# Fitting an antibody to a DivIVA domain-containing protein

This site on a DivIVA domain-containing protein poses a problem of mixed chemistry. Arginines and a lysine lie close to nonpolar side chains and exposed backbone, so a binder must shield oily surface from water while leaving charged and polar groups with partners.

Target sequence: MDESRRTPDGDIFTPPVVVRPPTRGARPYRRVEIYGRLVGKAYTAEDVAEFIRRAGVDDPDLDDPDLVGWRGGDATVWTAE

Starting antibody Fv: VH: QVQLVQSGAEVKKPGASVKVSCKGSGYTFTDYLMHWVRQAPGQRLEWIGEIDPEDGETKYNQKFKGRVTLTVDISASTAYMELSSLRSEDTAVYYCARGAGDEVIENTMAIWGQGTLVTVSS VL: DVVMTQSPLSLPVTPGEPASISCRSSQSDPYNLLSFLFNWYLQKPGQSPQLLIYGASNRFSGVPDRFSGSGSGTDFTLKISRVEAEDVGVYYCMQDIGDQATFGQGTKVEIK

The two are predicted to dock like this:
Amino acid sequence: MDESRRTPDGDIFTPPVVVRPPTRGARPYRRVEIYGRLVGKAYTAEDVAEFIRRAGVDDPDLDDPDLVGWRGGDATVWTAE
Amino acid sequence: QVQLVQSGAEVKKPGASVKVSCKGSGYTFTDYLMHWVRQAPGQRLEWIGEIDPEDGETKYNQKFKGRVTLTVDISASTAYMELSSLRSEDTAVYYCARGAGDEVIENTMAIWGQGTLVTVSS
Amino acid sequence: DVVMTQSPLSLPVTPGEPASISCRSSQSDPYNLLSFLFNWYLQKPGQSPQLLIYGASNRFSGVPDRFSGSGSGTDFTLKISRVEAEDVGVYYCMQDIGDQATFGQGTKVEIK
Repeated sequence: MDESRRTPDGDIFTPPVVVRPPTRGARPYRRVEIYGRLVGKAYTAEDVAEFIRRAGVDDPDLDDPDLVGWRGGDATVWTAE
Repeated sequence: QVQLVQSGAEVKKPGASVKVSCKGSGYTFTDYLMHWVRQAPGQRLEWIGEIDPEDGETKYNQKFKGRVTLTVDISASTAYMELSSLRSEDTAVYYCARGAGDEVIENTMAIWGQGTLVTVSS
Repeated sequence: DVVMTQSPLSLPVTPGEPASISCRSSQSDPYNLLSFLFNWYLQKPGQSPQLLIYGASNRFSGVPDRFSGSGSGTDFTLKISRVEAEDVGVYYCMQDIGDQATFGQGTKVEIK
């Protein structure tokens, strides 16, 4: 997207789930935040889906930008450049 | 077998600093967040902050921001909490606490140190 | 700031009877994701805190099944189906959002 998403009130929208960029190293992972709190590491997109299912959201749509914000690459990116 | 062992009790004067250590054993130190929590006499638990030992990233309770510094020494498997500009109301037991040990529950405080009493008096 | 409100603050119980502790968060939760960040701790007299329940309803390893957690949105409950003498202590709810992990005031459970 060409700029930060905003709420109807004009605030910067941050989705409730944020997936950080992949780490460097032999076994890269992406840290997952829920409401701004680190909750764990994901090694695959399925791990992210599992975090969201455990929180009570059935069949999460990882491509829904209102639910998940991907930083440093979308759901297909699991290595650092 | 997982243990967190903290440094001994400290007595400090107002305006001084204190640095409490927390040595982890029985696990891979860099795989888990380390939290710090305190409890003043007769009071509730109060979260101070957390550090990720892998990259040194920290988050602090806003109440303590500017006075607290969390660090780690990975080679010693030891976390440190330094609190500066001490006041009498900083008298408390200070705990370190590690996450639950699985990849999905990292922010949960499952393993606790024995606590370190810090007394601030003139 | 998030406020966690526990009720009751003091809970005298008879051994063998049930006990129930409520906790309410001031944080809005339209996606019902706060339950994932909601934990219960017990501090027995003279001890460090111990984790009982994580993610609102999951018993931590070694916690007896007489302990159960429930809730969603902003209202959470810890239940003890049959209180035992070893269950005395202060129970804290905790929620961890943004740069703030916030404990409730504590509920002191004691044998009457």

All structures and outcomes here are model predictions, untested by experiment. Numbering is sequential along each chain rather than by an antibody scheme. Binder residues are marked heavy or light, and all others belong to the target. Each mutant is compared with the parent sequence, meaning the best design so far.

## The target strand and the loop before it

The first mutant combines heavy Glu106Asn, light Tyr31Phe and light Leu37Gly, and its predicted binding is about the same as that of the parent sequence. In CDR-H3, heavy Asn106 gives up a backbone hydrogen bond with target Val39 and contact with Gly40. In CDR-L1, light Phe31 keeps Pro16 but loses Leu67, while light Gly37 leaves Ile34, Tyr35 and Arg37. The contacts do not explain why these losses cost so little, and the swaps are not kept.

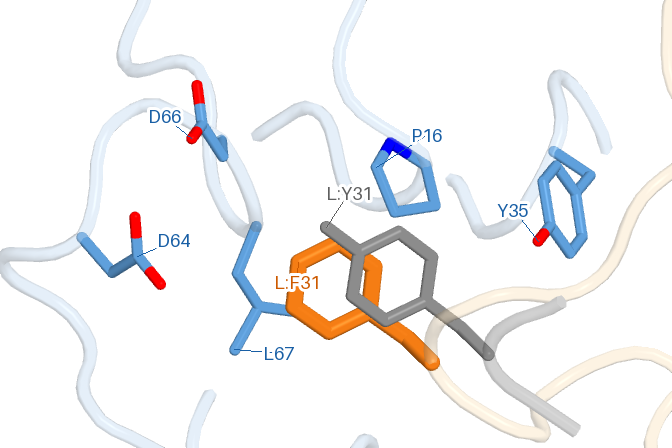
Light Tyr31Phe near target Pro16, Asp66 and Leu67, with the old side chain gray, the new one orange and target residues blue. The close-ups each come from a single predicted structure, whose polar contacts are dashed; a bond that most other predictions lack is treated as absent in the text.

The computed verdict on light Gly98Glu is essentially unchanged binding. This CDR-L3 position keeps its backbone hydrogen bond with target Tyr35 but loses one to Arg37. Elsewhere, heavy Lys59 loses its bond to Gly36 and heavy Asp102 gains a salt bridge with Lys41. Gains and losses may cancel, and glycine stays.

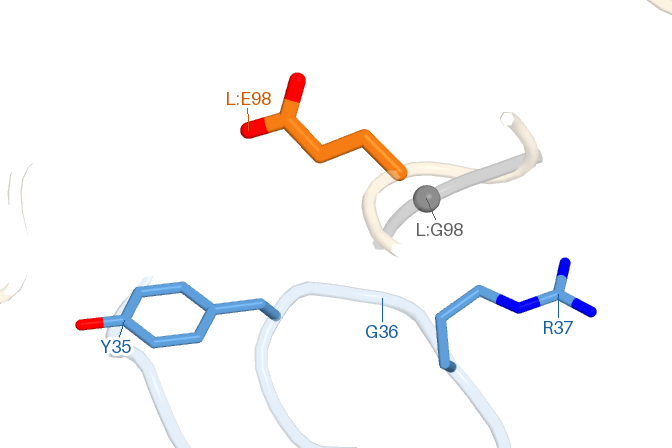
Light Gly98Glu beside target Tyr35, Gly36 and Arg37.

The mutant carrying heavy Ile105Pro and heavy Ala110Tyr shows far better predicted binding. In CDR-H3, the isoleucine only grazes target Val39 and Arg54, whereas proline rests against Val39. Heavy Glu106 also gains packing there, heavy Leu33 meets Leu38, and heavy Asn107 pairs its backbone with that of Leu38. Proline restricts backbone motion and may hold the loop in register with the target strand. Heavy position 110 makes no lasting contact before or after, but neither swap is tested alone. Both enter the parent sequence.

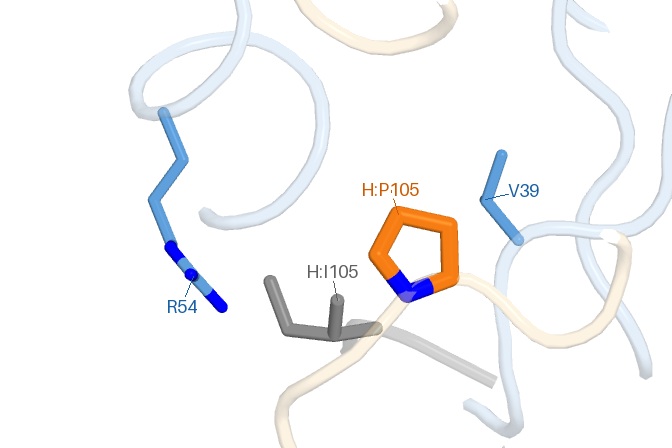
Heavy Ile105Pro with target Val39 and Arg54.

## CDR-L1 and the nonpolar patch

Light Asn32Gln pushes predicted binding neither up nor down. Asparagine brushes target Ala55, Gly56 and Val57, and the longer glutamine brushes Tyr35 and Ala55. Neither amide appears to have a firm partner, and the parent sequence stands.

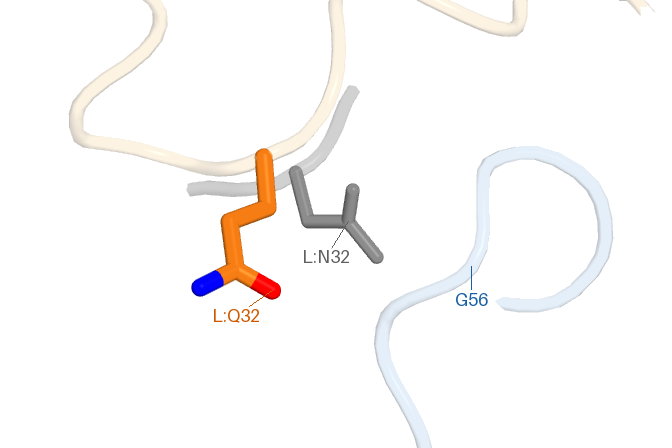
Light Asn32Gln near target Gly56.

Modeled next are light Leu33Val, Leu34Phe and Ser35Val, which together appear to impair binding severely. In the parent sequence, light Leu33 lies among target residues including Pro16, Tyr35 and Val57, light Leu34 leans on Tyr35, and light Ser35 skims Ala55. The mutant cannot be placed reliably on the target, so its contacts are unknown. A poor fit of the reshaped loop is plausible, and all three swaps are dropped.

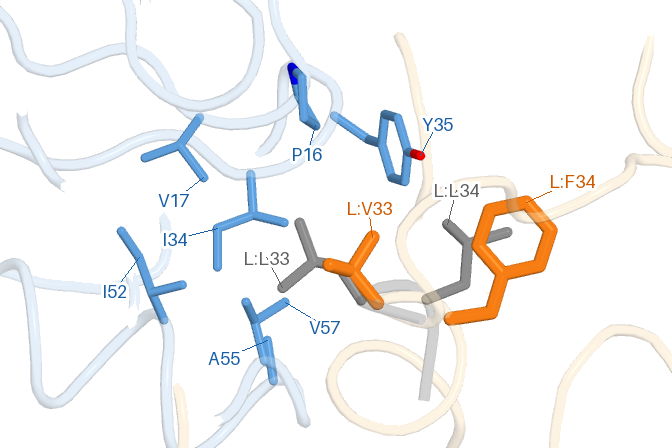
Light Leu33Val and Leu34Phe among target Pro16, Ile34, Tyr35 and Val57.

With light Phe36Tyr, Leu37Asp and Ile97Val, binding is expected to be far looser than in the parent sequence. Beforehand, light Phe36 contacts target Ile34, Val39 and the helix residues Phe51, Arg54 and Ala55. Light Leu37 covers Ile34 and Arg37, and light Ile97 in CDR-L3 meets Tyr35. No dependable arrangement emerges for the mutant, which is set aside. Burying aspartate's charge could be costly, although this combination cannot single out a cause.

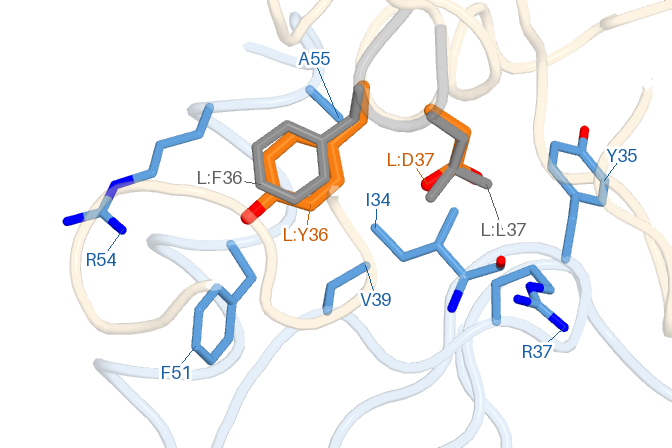
Light Phe36Tyr and Leu37Asp with target Ile34, Arg37, Val39 and Arg54.

The prediction for light Leu37Phe is reduced binding. The ring retains target Ile34 and Arg37 and adds Tyr35, but heavy Leu33 loses Leu38, and heavy Pro105 and Glu106 stop packing against Val39. The extra bulk may nudge the heavy chain off the strand. Leucine stays.

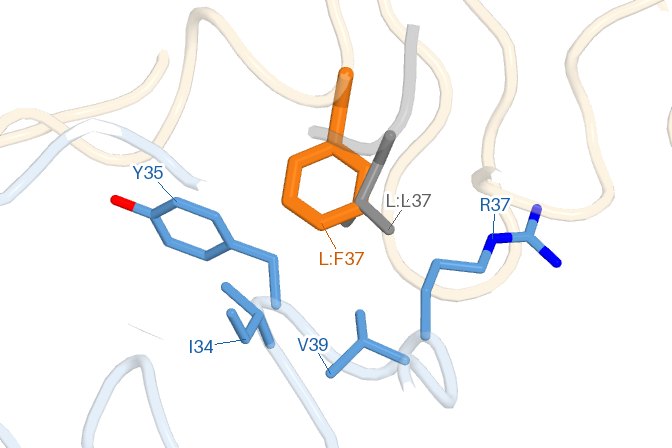
Light Leu37Phe against target Ile34, Tyr35, Arg37 and Val39.

## The basic residues and the helix face

The mutant pairing heavy Asn107Asp with light Phe36Leu shows poorer modeled binding. Heavy Asp107 keeps the hydrogen bonds to the target Leu38 backbone and adds a salt bridge with Arg37. Light Leu36, however, no longer reaches Ile34 or Phe51, and heavy Glu106 loses Gly40. Lost aromatic packing may outweigh the new charge pair, though the two effects are not separated. Neither swap is kept.

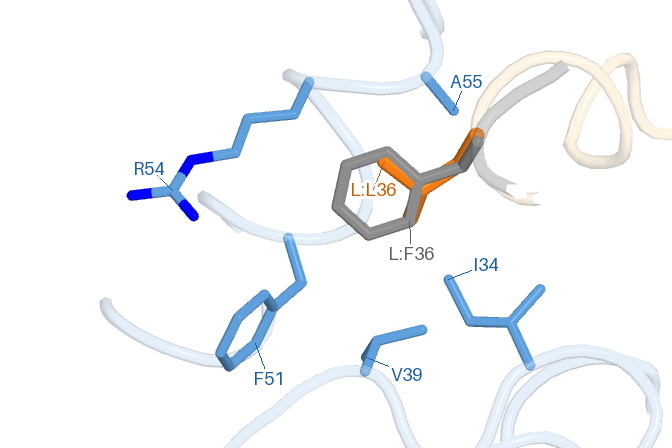
Light Phe36Leu among target Ile34, Val39, Phe51, Arg54 and Ala55.

Together, heavy Asp52Glu and light Tyr31Ala leave predicted binding about where it is. In CDR-H2, the longer acid trades a salt bridge with target Arg31 for one with Arg20 and touches Leu38, while heavy Glu57 loses Arg20. Light Ala31 keeps Pro16 but gives up Leu67 and a hydrogen bond to the Asp66 backbone. Heavy Glu103 gains a backbone bond to Arg54. These contacts seem exchangeable, and the parent sequence stands.

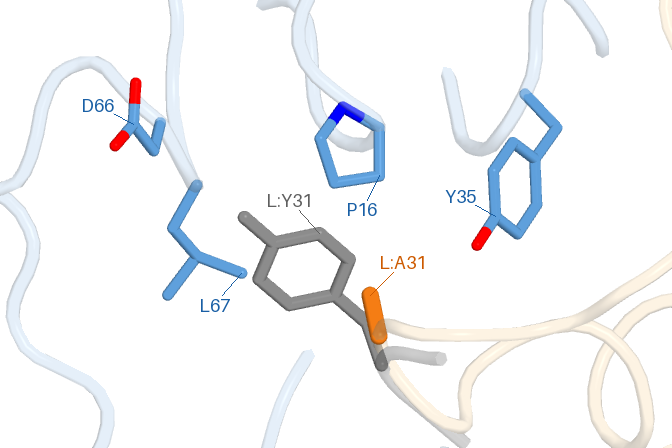
Light Tyr31Ala near target Pro16, Asp66 and Leu67.

Modeled alone, light Phe36Tyr appears to enhance binding, and it joins the parent sequence. Tyrosine preserves the ring's contacts with target Ile34, Val39, Arg54 and Ala55, but loses Phe51 and shows no new hydrogen bond, so the contacts do not explain the gain. The result suggests that the earlier triple mutant containing this swap suffers from light Leu37Asp, light Ile97Val or the combination.

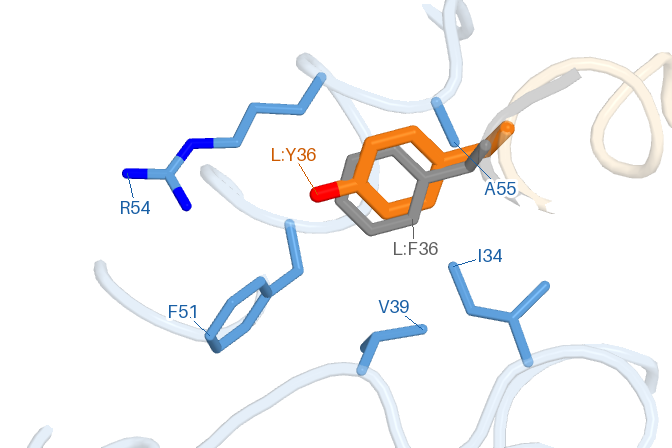
Light Phe36Tyr among target Ile34, Val39, Phe51, Arg54 and Ala55.

With heavy Asp55Asn, Asp102Pro and Asn107Ser, binding is expected to be tighter than in the parent sequence. Heavy position 55 in CDR-H2 has no steady target partner in either form. Heavy Pro102 keeps a backbone hydrogen bond to target Arg54, and heavy Ser107 keeps Arg37 contact and backbone pairing with Leu38, adding another bond to that backbone. A small hydroxyl group and a stiffer CDR-H3 could both help, but the credit cannot be divided. All three swaps carry forward.

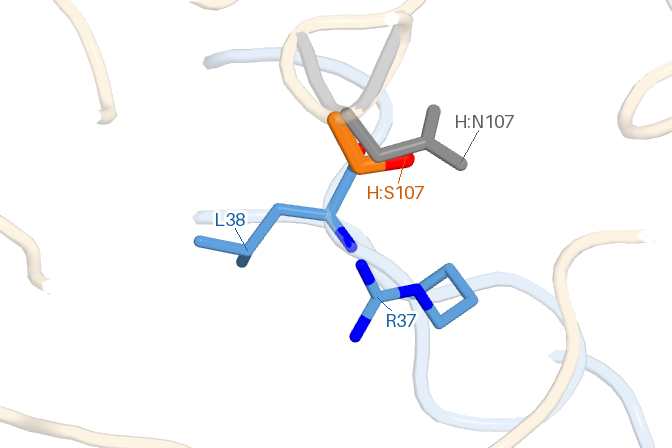
Heavy Asn107Ser beside target Arg37 and Leu38.

The computed verdict on light Asp96Ser is little change in binding. This CDR-L3 residue still touches target Arg37 but loses its salt bridge. Heavy Glu50 also pairs with that arginine, which may make a second acid dispensable. Aspartate is retained.

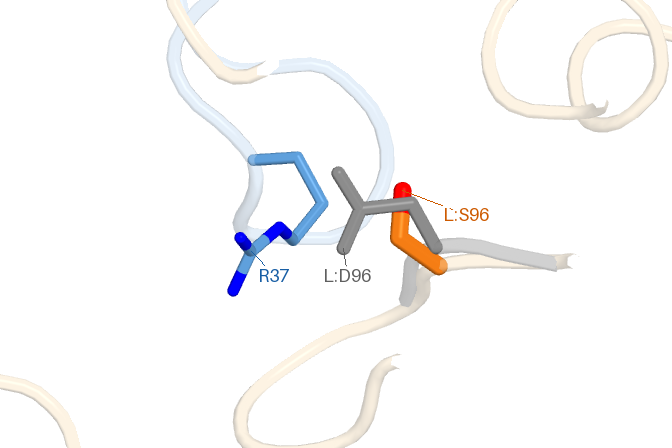
Light Asp96Ser beside target Arg37.

## CDR-L1 at the end of the helix

The light Asn32Gly mutant shows about the same predicted binding. Both residues make only glancing contact with target Ala55, which neighboring light Leu33 now packs against. The amide seems to contribute little, and the swap is not adopted.

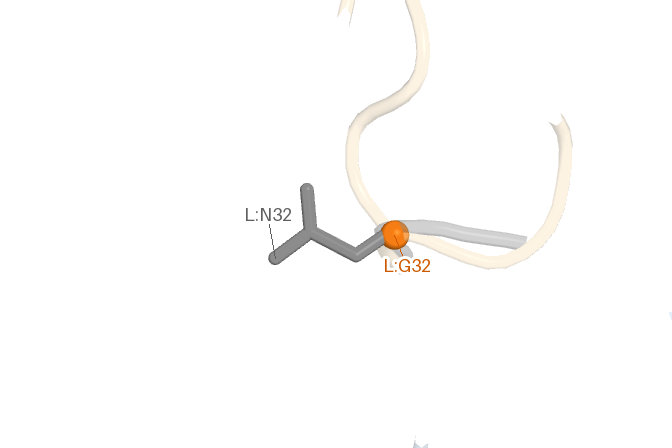
Light Asn32Gly, with no target residue close enough to be drawn.

Combining light Asn32Gly with light Tyr36Lys pushes predicted binding sharply downward. Since the glycine swap is neutral alone and still only grazes target Ala55, lysine is the likely cause. It contacts Arg54 and Ala55 and hydrogen-bonds to the Arg54 backbone, but abandons Ile34 and Val39, while light Tyr31 loses packing against Asp66. A flexible cation is probably a poor substitute for a ring on nonpolar surface beside an arginine. The mutant is discarded.

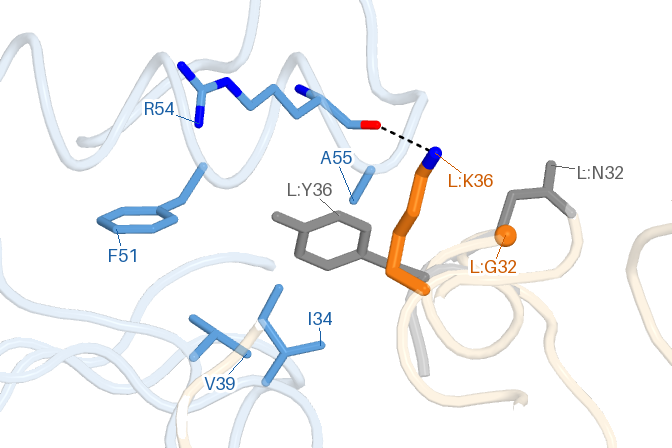
Light Tyr36Lys and Asn32Gly with target Ile34, Val39, Arg54 and Ala55.

The swap modeled in this case is light Leu33Asn, and it appears to impair binding greatly. Leucine nestles against target Pro16, Tyr35 and Val57, whereas asparagine only skims Pro16, Val17, Ile34, Ala55 and Val57. The two are similar in size, so the likely cost lies in putting a polar amide on nonpolar surface. Leucine stays.

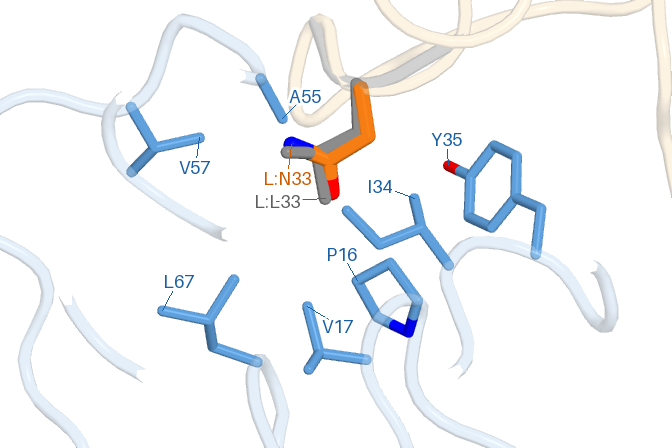
Light Leu33Asn among target Pro16, Ile34, Tyr35 and Val57.

## The interface as a whole

The best design carries heavy Asp55Asn, Asp102Pro, Ile105Pro, Asn107Ser and Ala110Tyr, together with light Phe36Tyr. It is predicted to bind far better than the starting antibody, and its interface is modeled with confidence.

Final sequence: VH: QVQLVQSGAEVKKPGASVKVSCKGSGYTFTDYLMHWVRQAPGQRLEWIGEIDPENGETKYNQKFKGRVTLTVDISASTAYMELSSLRSEDTAVYYCARGAGPEVPESTMYIWGQGTLVTVSS VL: DVVMTQSPLSLPVTPGEPASISCRSSQSDPYNLLSYLFNWYLQKPGQSPQLLIYGASNRFSGVPDRFSGSGSGTDFTLKISRVEAEDVGVYYCMQDIGDQATFGQGTKVEIK

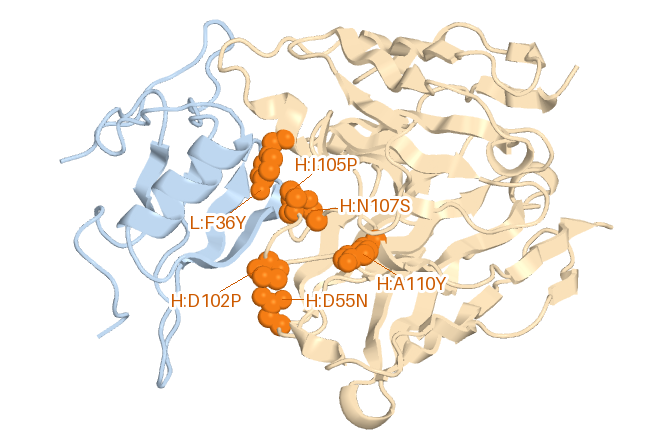
The final complex, with the target pale blue, the binder pale orange and side chains that differ from the start as orange spheres.

The predictions favor two anchors in CDR-L1: a nonpolar leucine at light 33 against target Pro16, Tyr35 and Val57, and an aromatic ring at light 36, preferably tyrosine, spanning Ile34, Val39 and the helix. They also favor a CDR-H3 whose backbone pairs with target Leu38 and Val39. Prolines at heavy 102 and 105 and serine at heavy 107 suit that arrangement, although each is tested only alongside other swaps.

Acids in CDR-H2 meet target Arg20, Arg31 and Arg37, yet individual salt bridges can shift or disappear with little predicted effect, and light 31, 32, 96 and 98 tolerate the swaps tried. The predictions argue against a polar side chain at light 33, lysine at light 36, and added bulk, or possibly negative charge, at light 37.